How can a small protein hold a surface that mixes exposed hydrocarbon, clustered arginines and an open stretch of backbone? Each calls for different chemistry, and any polar group buried along the way needs a partner to replace the water it loses. That is the problem posed by this site on a universal stress protein from an Anaerolineales bacterium.

Target sequence: MFNHVLVPLDGSAFAEAALPYALSLATQYKASLTLLRIVSPPRWQSMMEAESPELYEKLCQRAIQDAESYLLYKQEALEAEGFNIHIRVERGEPAAQTILDLAEAEKNDVIVMSTHGRSGLQRWMFGSVAERIIHHAHIPVLLVRPQLEEQES

Starting minibinder, 89 residues: DDDDEEEDFSAQRRQGLSLAKVIIEYLIKKYGPDKVNVSKYYEYYEDDDGDISLTVVFEVEIREDDGRETYTITVYEDGEVVVKYSRSQ

Predicted starting complex, target first:
Amino acid sequence: MFNHVLVPLDGSAFAEAALPYALSLATQYKASLTLLRIVSPPRWQSMMEAESPELYEKLCQRAIQDAESYLLYKQEALEAEGFNIHIRVERGEPAAQTILDLAEAEKNDVIVMSTHGRSGLQRWMFGSVAERIIHHAHIPVLLVRPQLEEQES
Amino acid sequence: DDDDEEEDFSAQRRQGLSLAKVIIEYLIKKYGPDKVNVSKYYEYYEDDDGDISLTVVFEVEIREDDGRETYTITVYEDGEVVVKYSRSQ
């Protein structure tokens, strides 16, 4: 049923909360996982981004390299546990459309992702991407709420 | 160069610091090291929900004949990097 799982990540523990669920599917269905990072350069508040196209491209390249290192580390760890892991780093905005486009191109049959990811403010900000994916995805989506409050105390 | 405190930062923060270094190196190359002063400090940031996190701030000051330009590069705990530009005089 589920053979090709797509797992969007952003380097945060909140986004990584989806991994145990994706790994459960991989175990049950002998599925492969594609770990996806979407990168963008720093946000400029008070200067024209076009002022330095060279810097913008350098920042994108560094972000790609850093994302590749992060995903490669995850891939190596999970493959040592017997999982079949692929990695993808994409430059894309908006993030939701990039995720949807990749899922179609790679023929993923389920997206497993957290409702929470990173932000400049650190929490509860990934939700707009998840909402857009739910509204536009043509495949099943498994949304994971991080269990930061499972003890209620 | 002592990076012990930076090694205590999350992986996301270290990625943001990597981007900040690229910006700083670019500015030094563009203006020359004699015109560029870089200072680093830490700042607590409270978001709209009251959560407090530590930010790493680089102020890159560029001395020109007709004033100073300042790039403020803020690296948040989650690795977001925000750059602000200002000019005095």
């Amino acid at each position: 049923m589920f053979n090709h799982v797509l797992v969007p990540l952003d380097g945060s523990a909140f986004a990584e909360a989806a991994l145990p669920y994706a790994l459960s599917l991989a175990t049950q269905y002998k599925a492969s996982l594609t770990l996806l990072r979407i990168v963008s350069p720093p946000r400029w508040q008070s200067m024209m981004e076009a002022e330095s196209p060279e810097l913008y491209e350098k920042l994108c390249q560094r972000a790609i390299q850093d994302a590749e290192s992060y995903l490669l580390y995850k891939q190596e760890a999970l493959e040592a546990e017997g999982f079949n892991i692929h990695i993808r780093v994409e430059r894309g905005e908006p993030a939701a459309q990039t995720i949807l486009d990749l899922a179609e191109a790679e023929k993923n049959d389920v997206i497993v992702m957290s409702t929470h990811g990173r932000s400049g403010l650190q929490r509860w900000m990934f939700g707009s991407v998840a909402e857009r994916i739910i509204h536009h995805a043509h495949i099943p989506v498994l949304l994971v709420r991080p269990q930061l409050e499972e003890q209620e105390s | 160069d002592d990076d012990d405190e930076e090694e205590d930062f999350s992986a996301q923060r270290r990625q943001g610091l990597s981007l900040a270094k690229v910006i700083i190196e670019y500015l030094i190359k563009k203006y020359g090291p004699d015109k560029v002063n870089v200072s680093k400090y830490y700042e607590y940031y409270e978001d709209d929900d009251g959560d407090i996190s530590l930010t790493v701030v680089f102020e890159v000051e560029i001395r020109e004949d007709d004033g100073r330009e300042t790039y403020t590069i803020t690296v948040y705990e989650d690795g977001e990097v925000v750059v602000k530009y200002s000019r005095s005089q």

The binder lays its first helix against a target helix and pairs its fourth strand with target R43 and Q45. All structures and binding changes here are computed by a model that judges predicted interfaces; none is measured. Each variant is compared with the parent sequence, the best design up to that point, and substitutions always refer to the binder.

What does A11V/Q12R do in the first helix?

Prediction: A large gain, and this variant becomes the parent sequence. V11 reaches target Y70, where alanine had no steady contact. R12 keeps the glutamine's packing on target G11 and S12 and adds a hydrogen bond to the backbone of target D10, despite lying near the like charges of target R37 and R118. Binder Q15 also gains a bond to the backbone of target D66. Either substitution, or both, could be responsible.

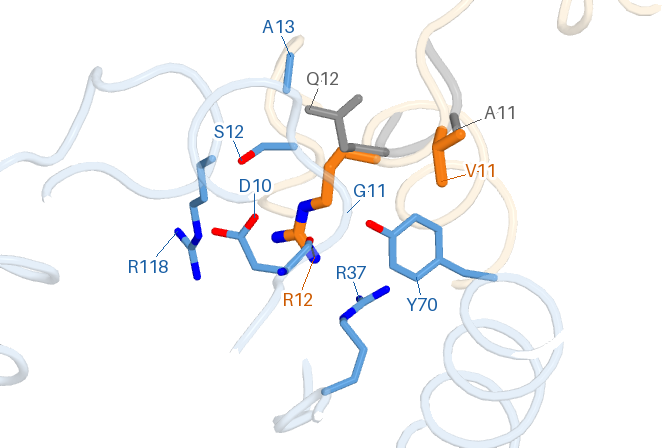
A11V/Q12R near target D10, G11, S12 and Y70, with old side chains gray, new ones orange and target residues blue. Only one of the repeated predictions is pictured each time, with dashes for its possible hydrogen bonds; the text goes by what most predictions agree on, which may be fewer bonds.

How does Y71S fare in the third strand?

Prediction: Affinity falls sharply in the model. The tyrosine only grazes target M48 and E49, yet with serine no reliable pose emerges. Such light contact does not explain the loss; the ring may support the binder's own fold.

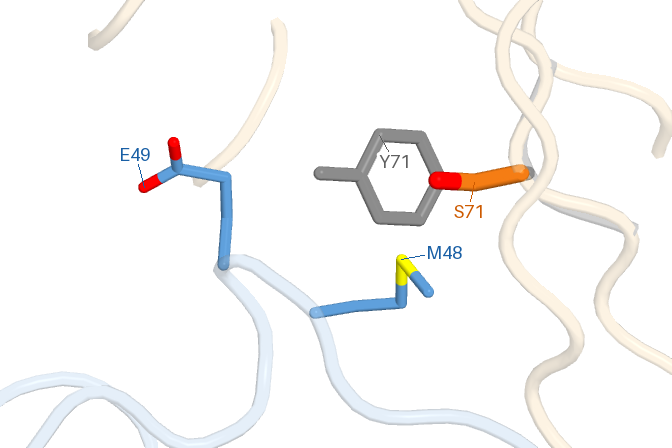
Y71S laid onto the parent's pose, beside target M48 and E49.

What happens with Y26L/Y85K, in the first helix and fourth strand?

Prediction: The variant is much less likely to bind, by the model, which cannot place it with confidence. In the parent, Y26 hydrogen-bonds to target S52 and rests on target L55, while the backbone of Y85 bonds to target S46. Leucine lacks the hydroxyl and lysine adds a charge, but their effects cannot be separated.

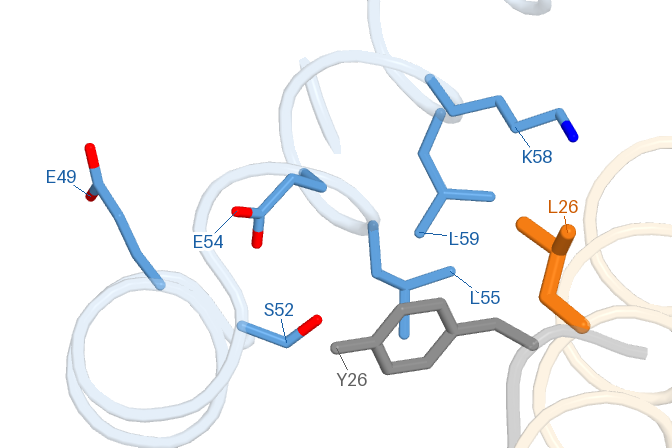
Y26L near target S52, E54, L55 and K58.

And I23A/Y85Q, in the same helix and strand?

Prediction: It is predicted to bind better and becomes the parent sequence. Isoleucine touched target W44 and L59, whereas A23 touches only L59. Position 85 trades its backbone bond to target S46 for a hydrogen bond to target S52. The pose shifts: binder Y26 leaves S52 to bond with target E54 and lean on target K58, and binder Y71 now bonds to S52. Smaller side chains may allow this reseating, though neither substitution is tested alone.

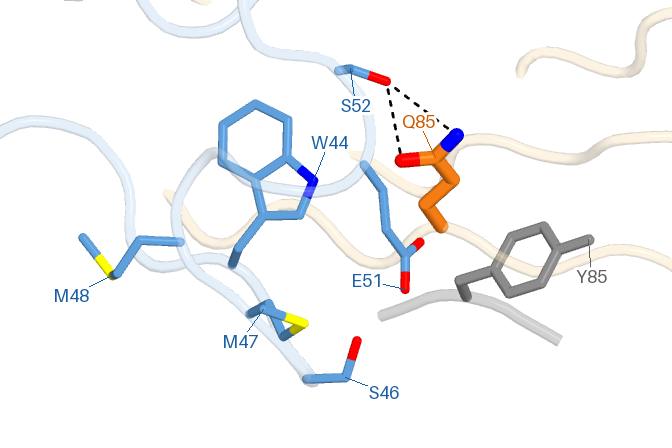
Y85Q near target W44, S46 and S52.

What is the effect of V81Q in the fourth strand?

Prediction: A large loss. Glutamine keeps both the packing on target P42 and the backbone pairing with target R43, so the contacts offer no explanation. Valine probably suits this spot because it favors strands and meets the proline ring with hydrocarbon, where an amide would be costly to bury.

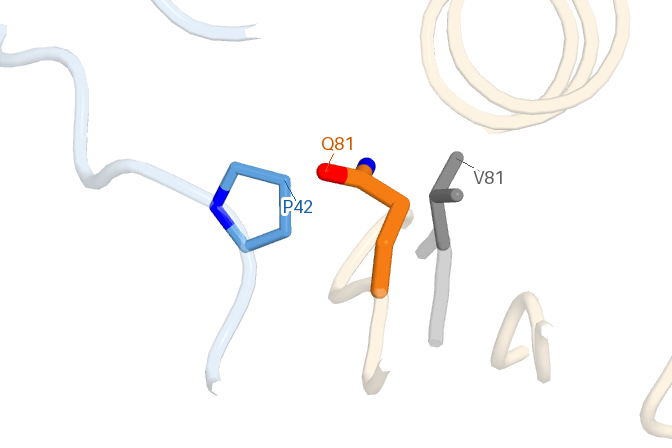
V81Q beside target P42.

How does F9R/V11N affect the start of the first helix and the loop before it?

Prediction: This variant is expected to bind far worse. F9 lay against target S12, F14 and L121, and V11 against target Y70; neither polar replacement finds a steady partner. Binder R12 also loses its bond to target D10, while binder D8 picks up target S12 and A13. Lost nonpolar packing is a likely cause, with each position's share unknown.

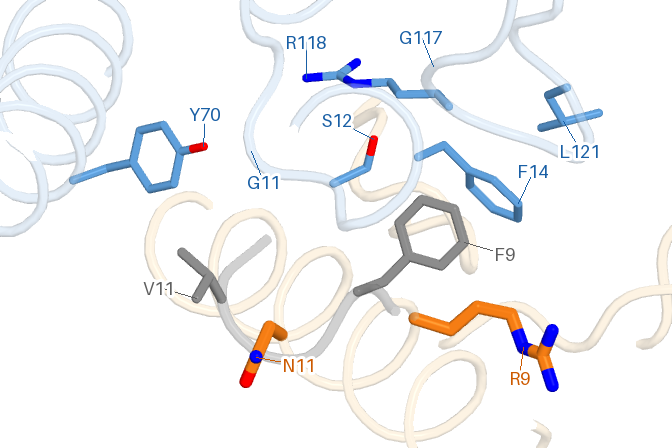
F9R/V11N near target S12, F14, Y70 and L121.

What follows from A23M in the first helix?

Prediction: Computed affinity drops steeply. Alanine sits against target L59, and methionine yields no dependable pose. Isoleucine was accommodated here earlier, so the trouble may be methionine's longer reach, or a lack of room in the shifted pose.

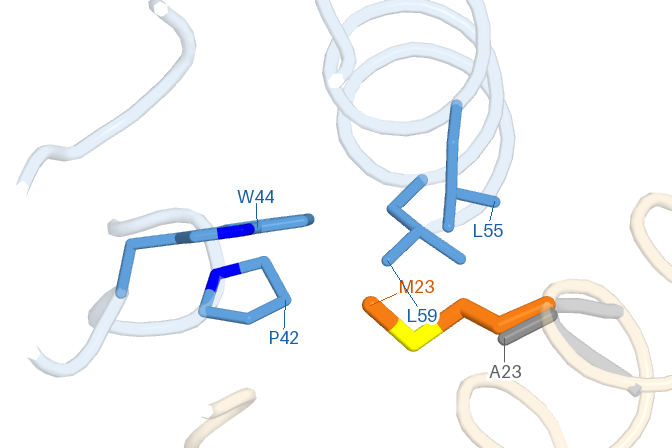
A23M laid onto the parent's pose, near target W44, L55 and L59.

What does the model make of L19F/E80W?

Prediction: Binding becomes much less likely, and the pose is uncertain. In the parent, helix residue L19 nestles against target L59, R62 and A63, and strand residue E80 forms a salt bridge with target R43. A rigid ring could crowd the first site, and tryptophan removes the charge at the second. Either might be enough.

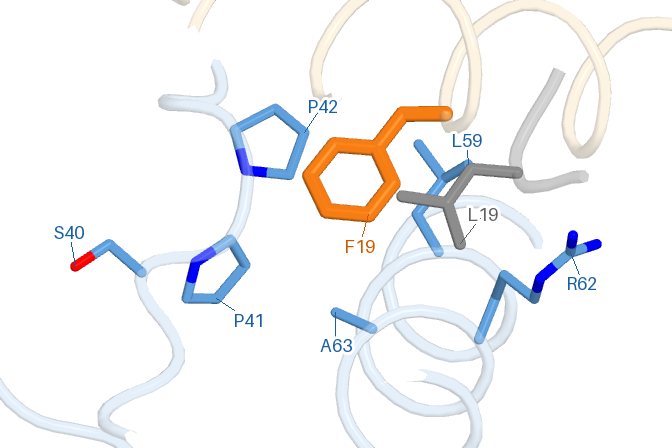
L19F near target P42, L59, R62 and A63.

How does F9L/E80Q compare with the parent?

Prediction: Modelled affinity falls a long way. Leucine is nonpolar, yet it holds none of F9's contacts with target S12, F14 and L121. Q80 merely brushes target R43, where glutamate made a salt bridge. The pose moves, and binder Y26 loses its bond to target E54. The ring, the charge or both may matter.

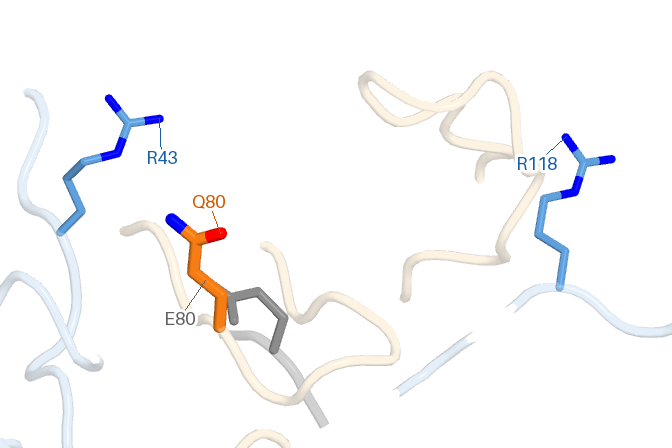
E80Q near target R43 and R118.

What comes of Q15E in the first helix?

Prediction: Affinity rises in the model, and the variant becomes the parent sequence. A hydrogen bond to target R37 turns into a salt bridge. Packing on target D66 remains, although the bond to its backbone goes. Since the two side chains are nearly the same shape, the added charge is the likely source of the gain.

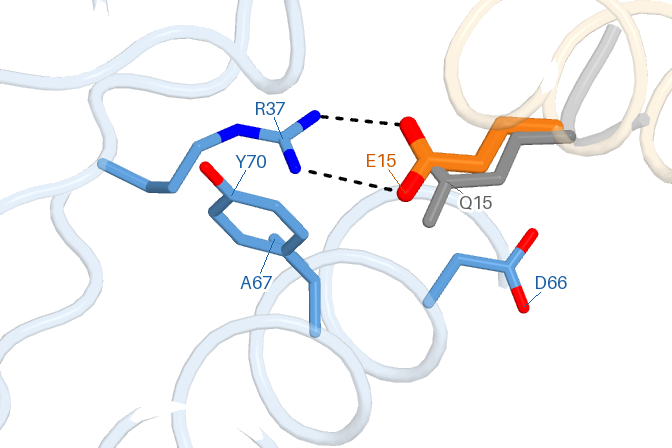
Q15E near target R37 and D66.

Does T55R/Y76D, in the second and third strands, change anything?

Prediction: Expected binding stays about the same, and the parent is kept. Neither position has a steady target contact before or after, which probably explains why the new charges are tolerated.

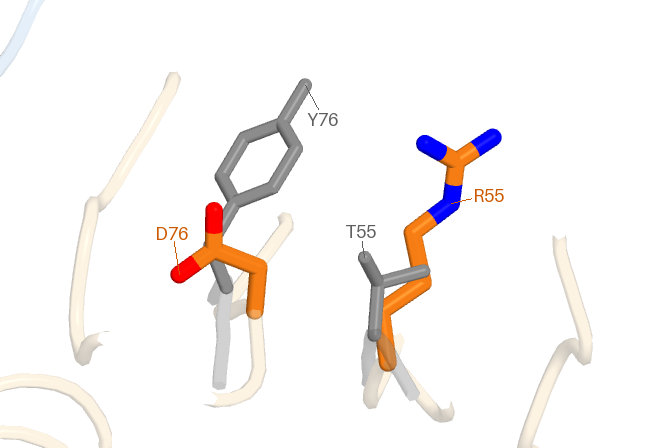
T55R/Y76D, with no target residue close enough to be drawn.

What about G16M in the first helix?

Prediction: A loss. Neither glycine nor methionine steadily touches the target, but the pose shifts. Binder Y26 loses target E54, while binder Y71, D78 and V81 gain contacts with target M48, R43 and L59, respectively. The added bulk may act indirectly, by altering how the helix sits.

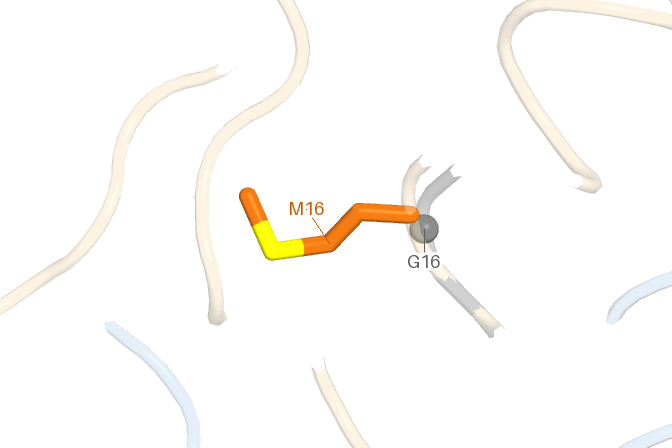
G16M, with no target residue near enough to be shown.

Where does R12I/E80S leave the design?

Prediction: It is predicted to bind worse. I12 rests on target R118, giving up arginine's bond to target D10 and its packing on target G11 and S12. S80 makes no replacement for the salt bridge to target R43, and binder V11 slips off target Y70. Relieving the repulsion between arginines apparently does not cover these combined losses.

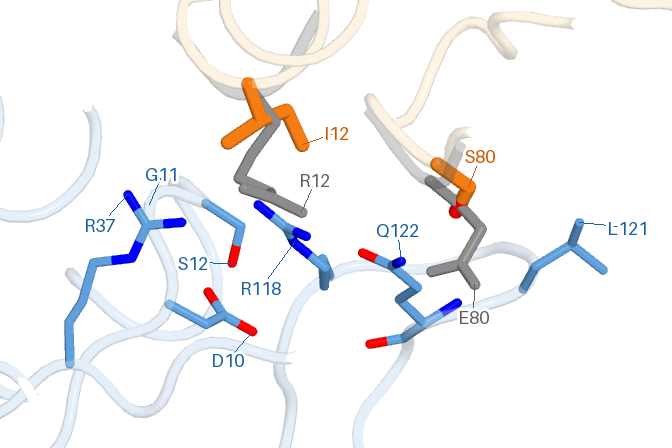
R12I/E80S near target D10, G11, S12 and R118.

What results from R12W/L19Y in the first helix?

Prediction: A steep fall in affinity. W12 lies on target S12 and R118 without the bond to target D10. Y19 keeps target R62 and A63 but exchanges target L59 for P42. Binder V11 loses target Y70, and binder Q85 loses the bonds it makes in the current parent to target W44 and the backbone of target Q45. The rings together seem to unsettle both ends of the interface.

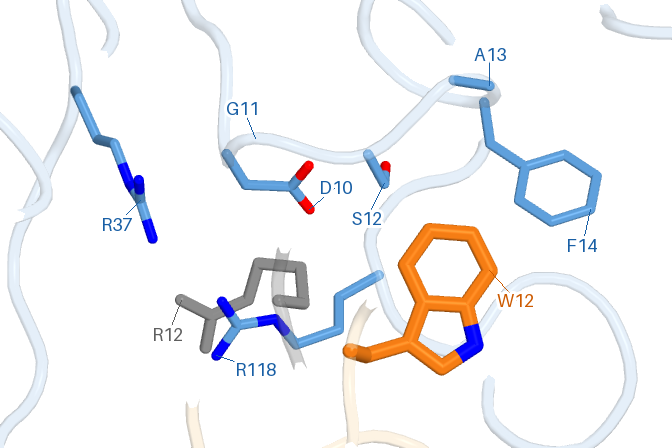
R12W near target D10, S12 and R118.

How does D78N fare in the loop before the fourth strand?

Prediction: The variant is less likely to bind, by the model. Aspartate rests on target S119, whereas asparagine only skims target R118, and binder Q85 loses its bonds to target W44 and Q45. A negative charge may suit this arginine-rich neighborhood even without a salt bridge.

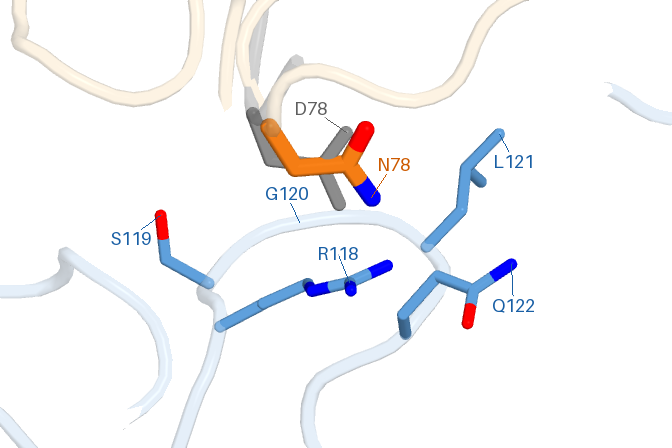
D78N near target R118 and S119.

What does K84R do in the fourth strand?

Prediction: Essentially no change, so the parent stands. Both long, positive side chains lie against target Q45, and the two appear interchangeable.

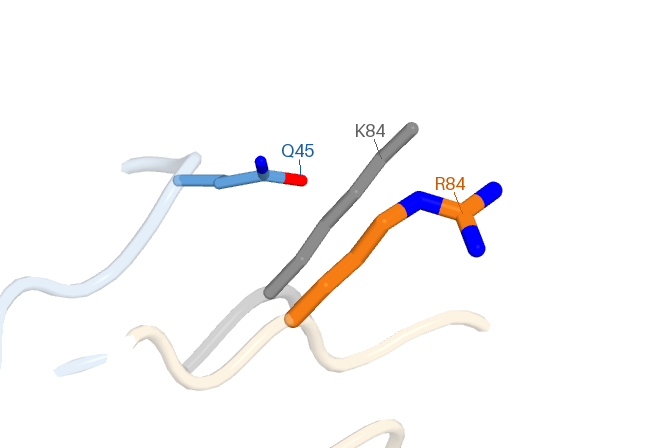
K84R beside target Q45.

And E80D, along the same strand?

Prediction: Computed affinity holds about level, and the parent is retained. The shorter acid forms its salt bridge with target R118 instead of R43, while binder Q85 loses its bonds to target W44 and Q45. This suggests that either arginine can serve as the partner, and that those Q85 bonds are not essential.

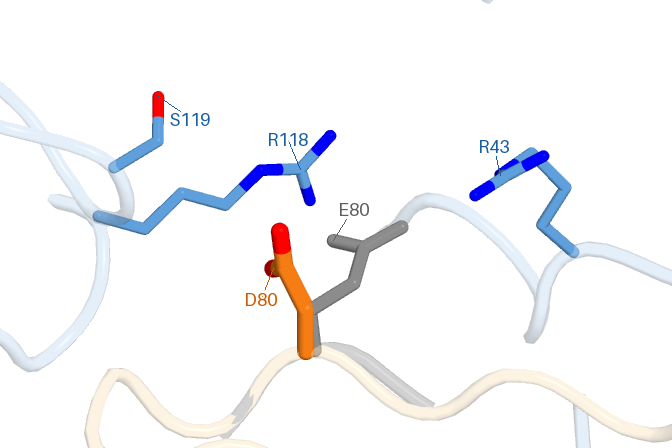
E80D near target R43 and R118.

What is the outcome of L19H in the first helix?

Prediction: Affinity falls in the model. Histidine keeps target R62 and A63 and adds a hydrogen bond to target D66, but loses target L59. Binder Q85 moves from target W44 and Q45 to M48. The new polar bond seems a poor exchange for leucine's nonpolar fit.

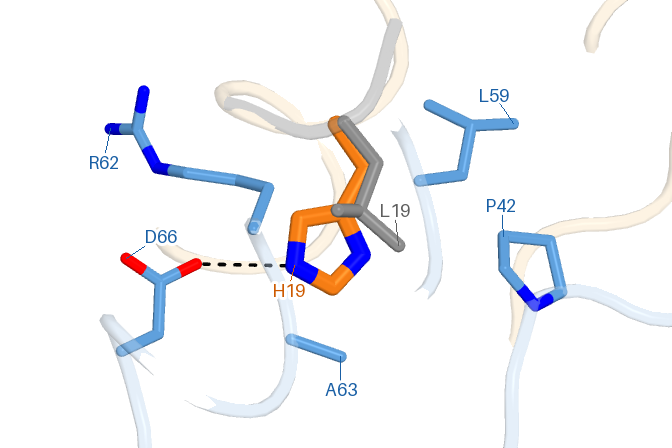
L19H near target L59, R62, A63 and D66.

The best design overall carries A11V/Q12R/Q15E/I23A/Y85Q. It has a confidently modelled interface and is predicted to bind far better than the start.

Final sequence: DDDDEEEDFSVRRREGLSLAKVAIEYLIKKYGPDKVNVSKYYEYYEDDDGDISLTVVFEVEIREDDGRETYTITVYEDGEVVVKQSRSQ

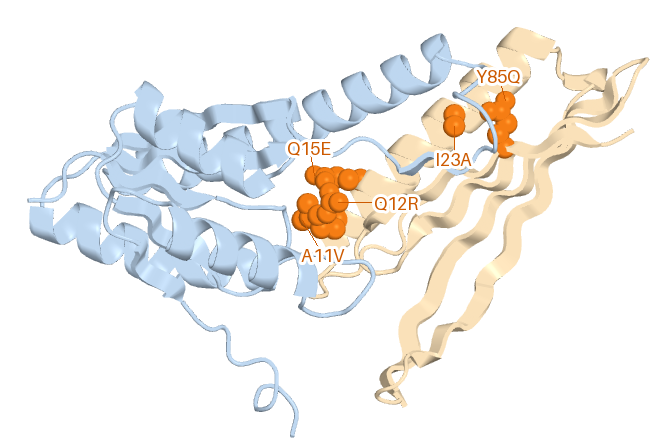
The final complex, with the target pale blue, the binder pale orange and the side chains that differ from the start as orange spheres.

So what does this target want from a binder? Along the first helix, the predictions favor an acid at 15 facing target R37, leucine at 19 against target L59, R62 and A63, and small residues at 16 and 23. Binder S18 and V22 complete that face but were not varied. F9, V11, R12, Y26 and Q85 also belong to the favored design, though the evidence for each comes from paired substitutions.

On the sheet side, the model prefers backbone pairing through binder positions 81 and 83, valine at 81 against target P42, tyrosine at 71, and acids at 78 and 80 near the target's arginines. Position 80 accepts either acid, and 84 takes lysine or arginine. The predictions argue against methionine at 16 or 23, rings at 19, a polar residue at 81, shrinking Y71 and neutralizing the acids.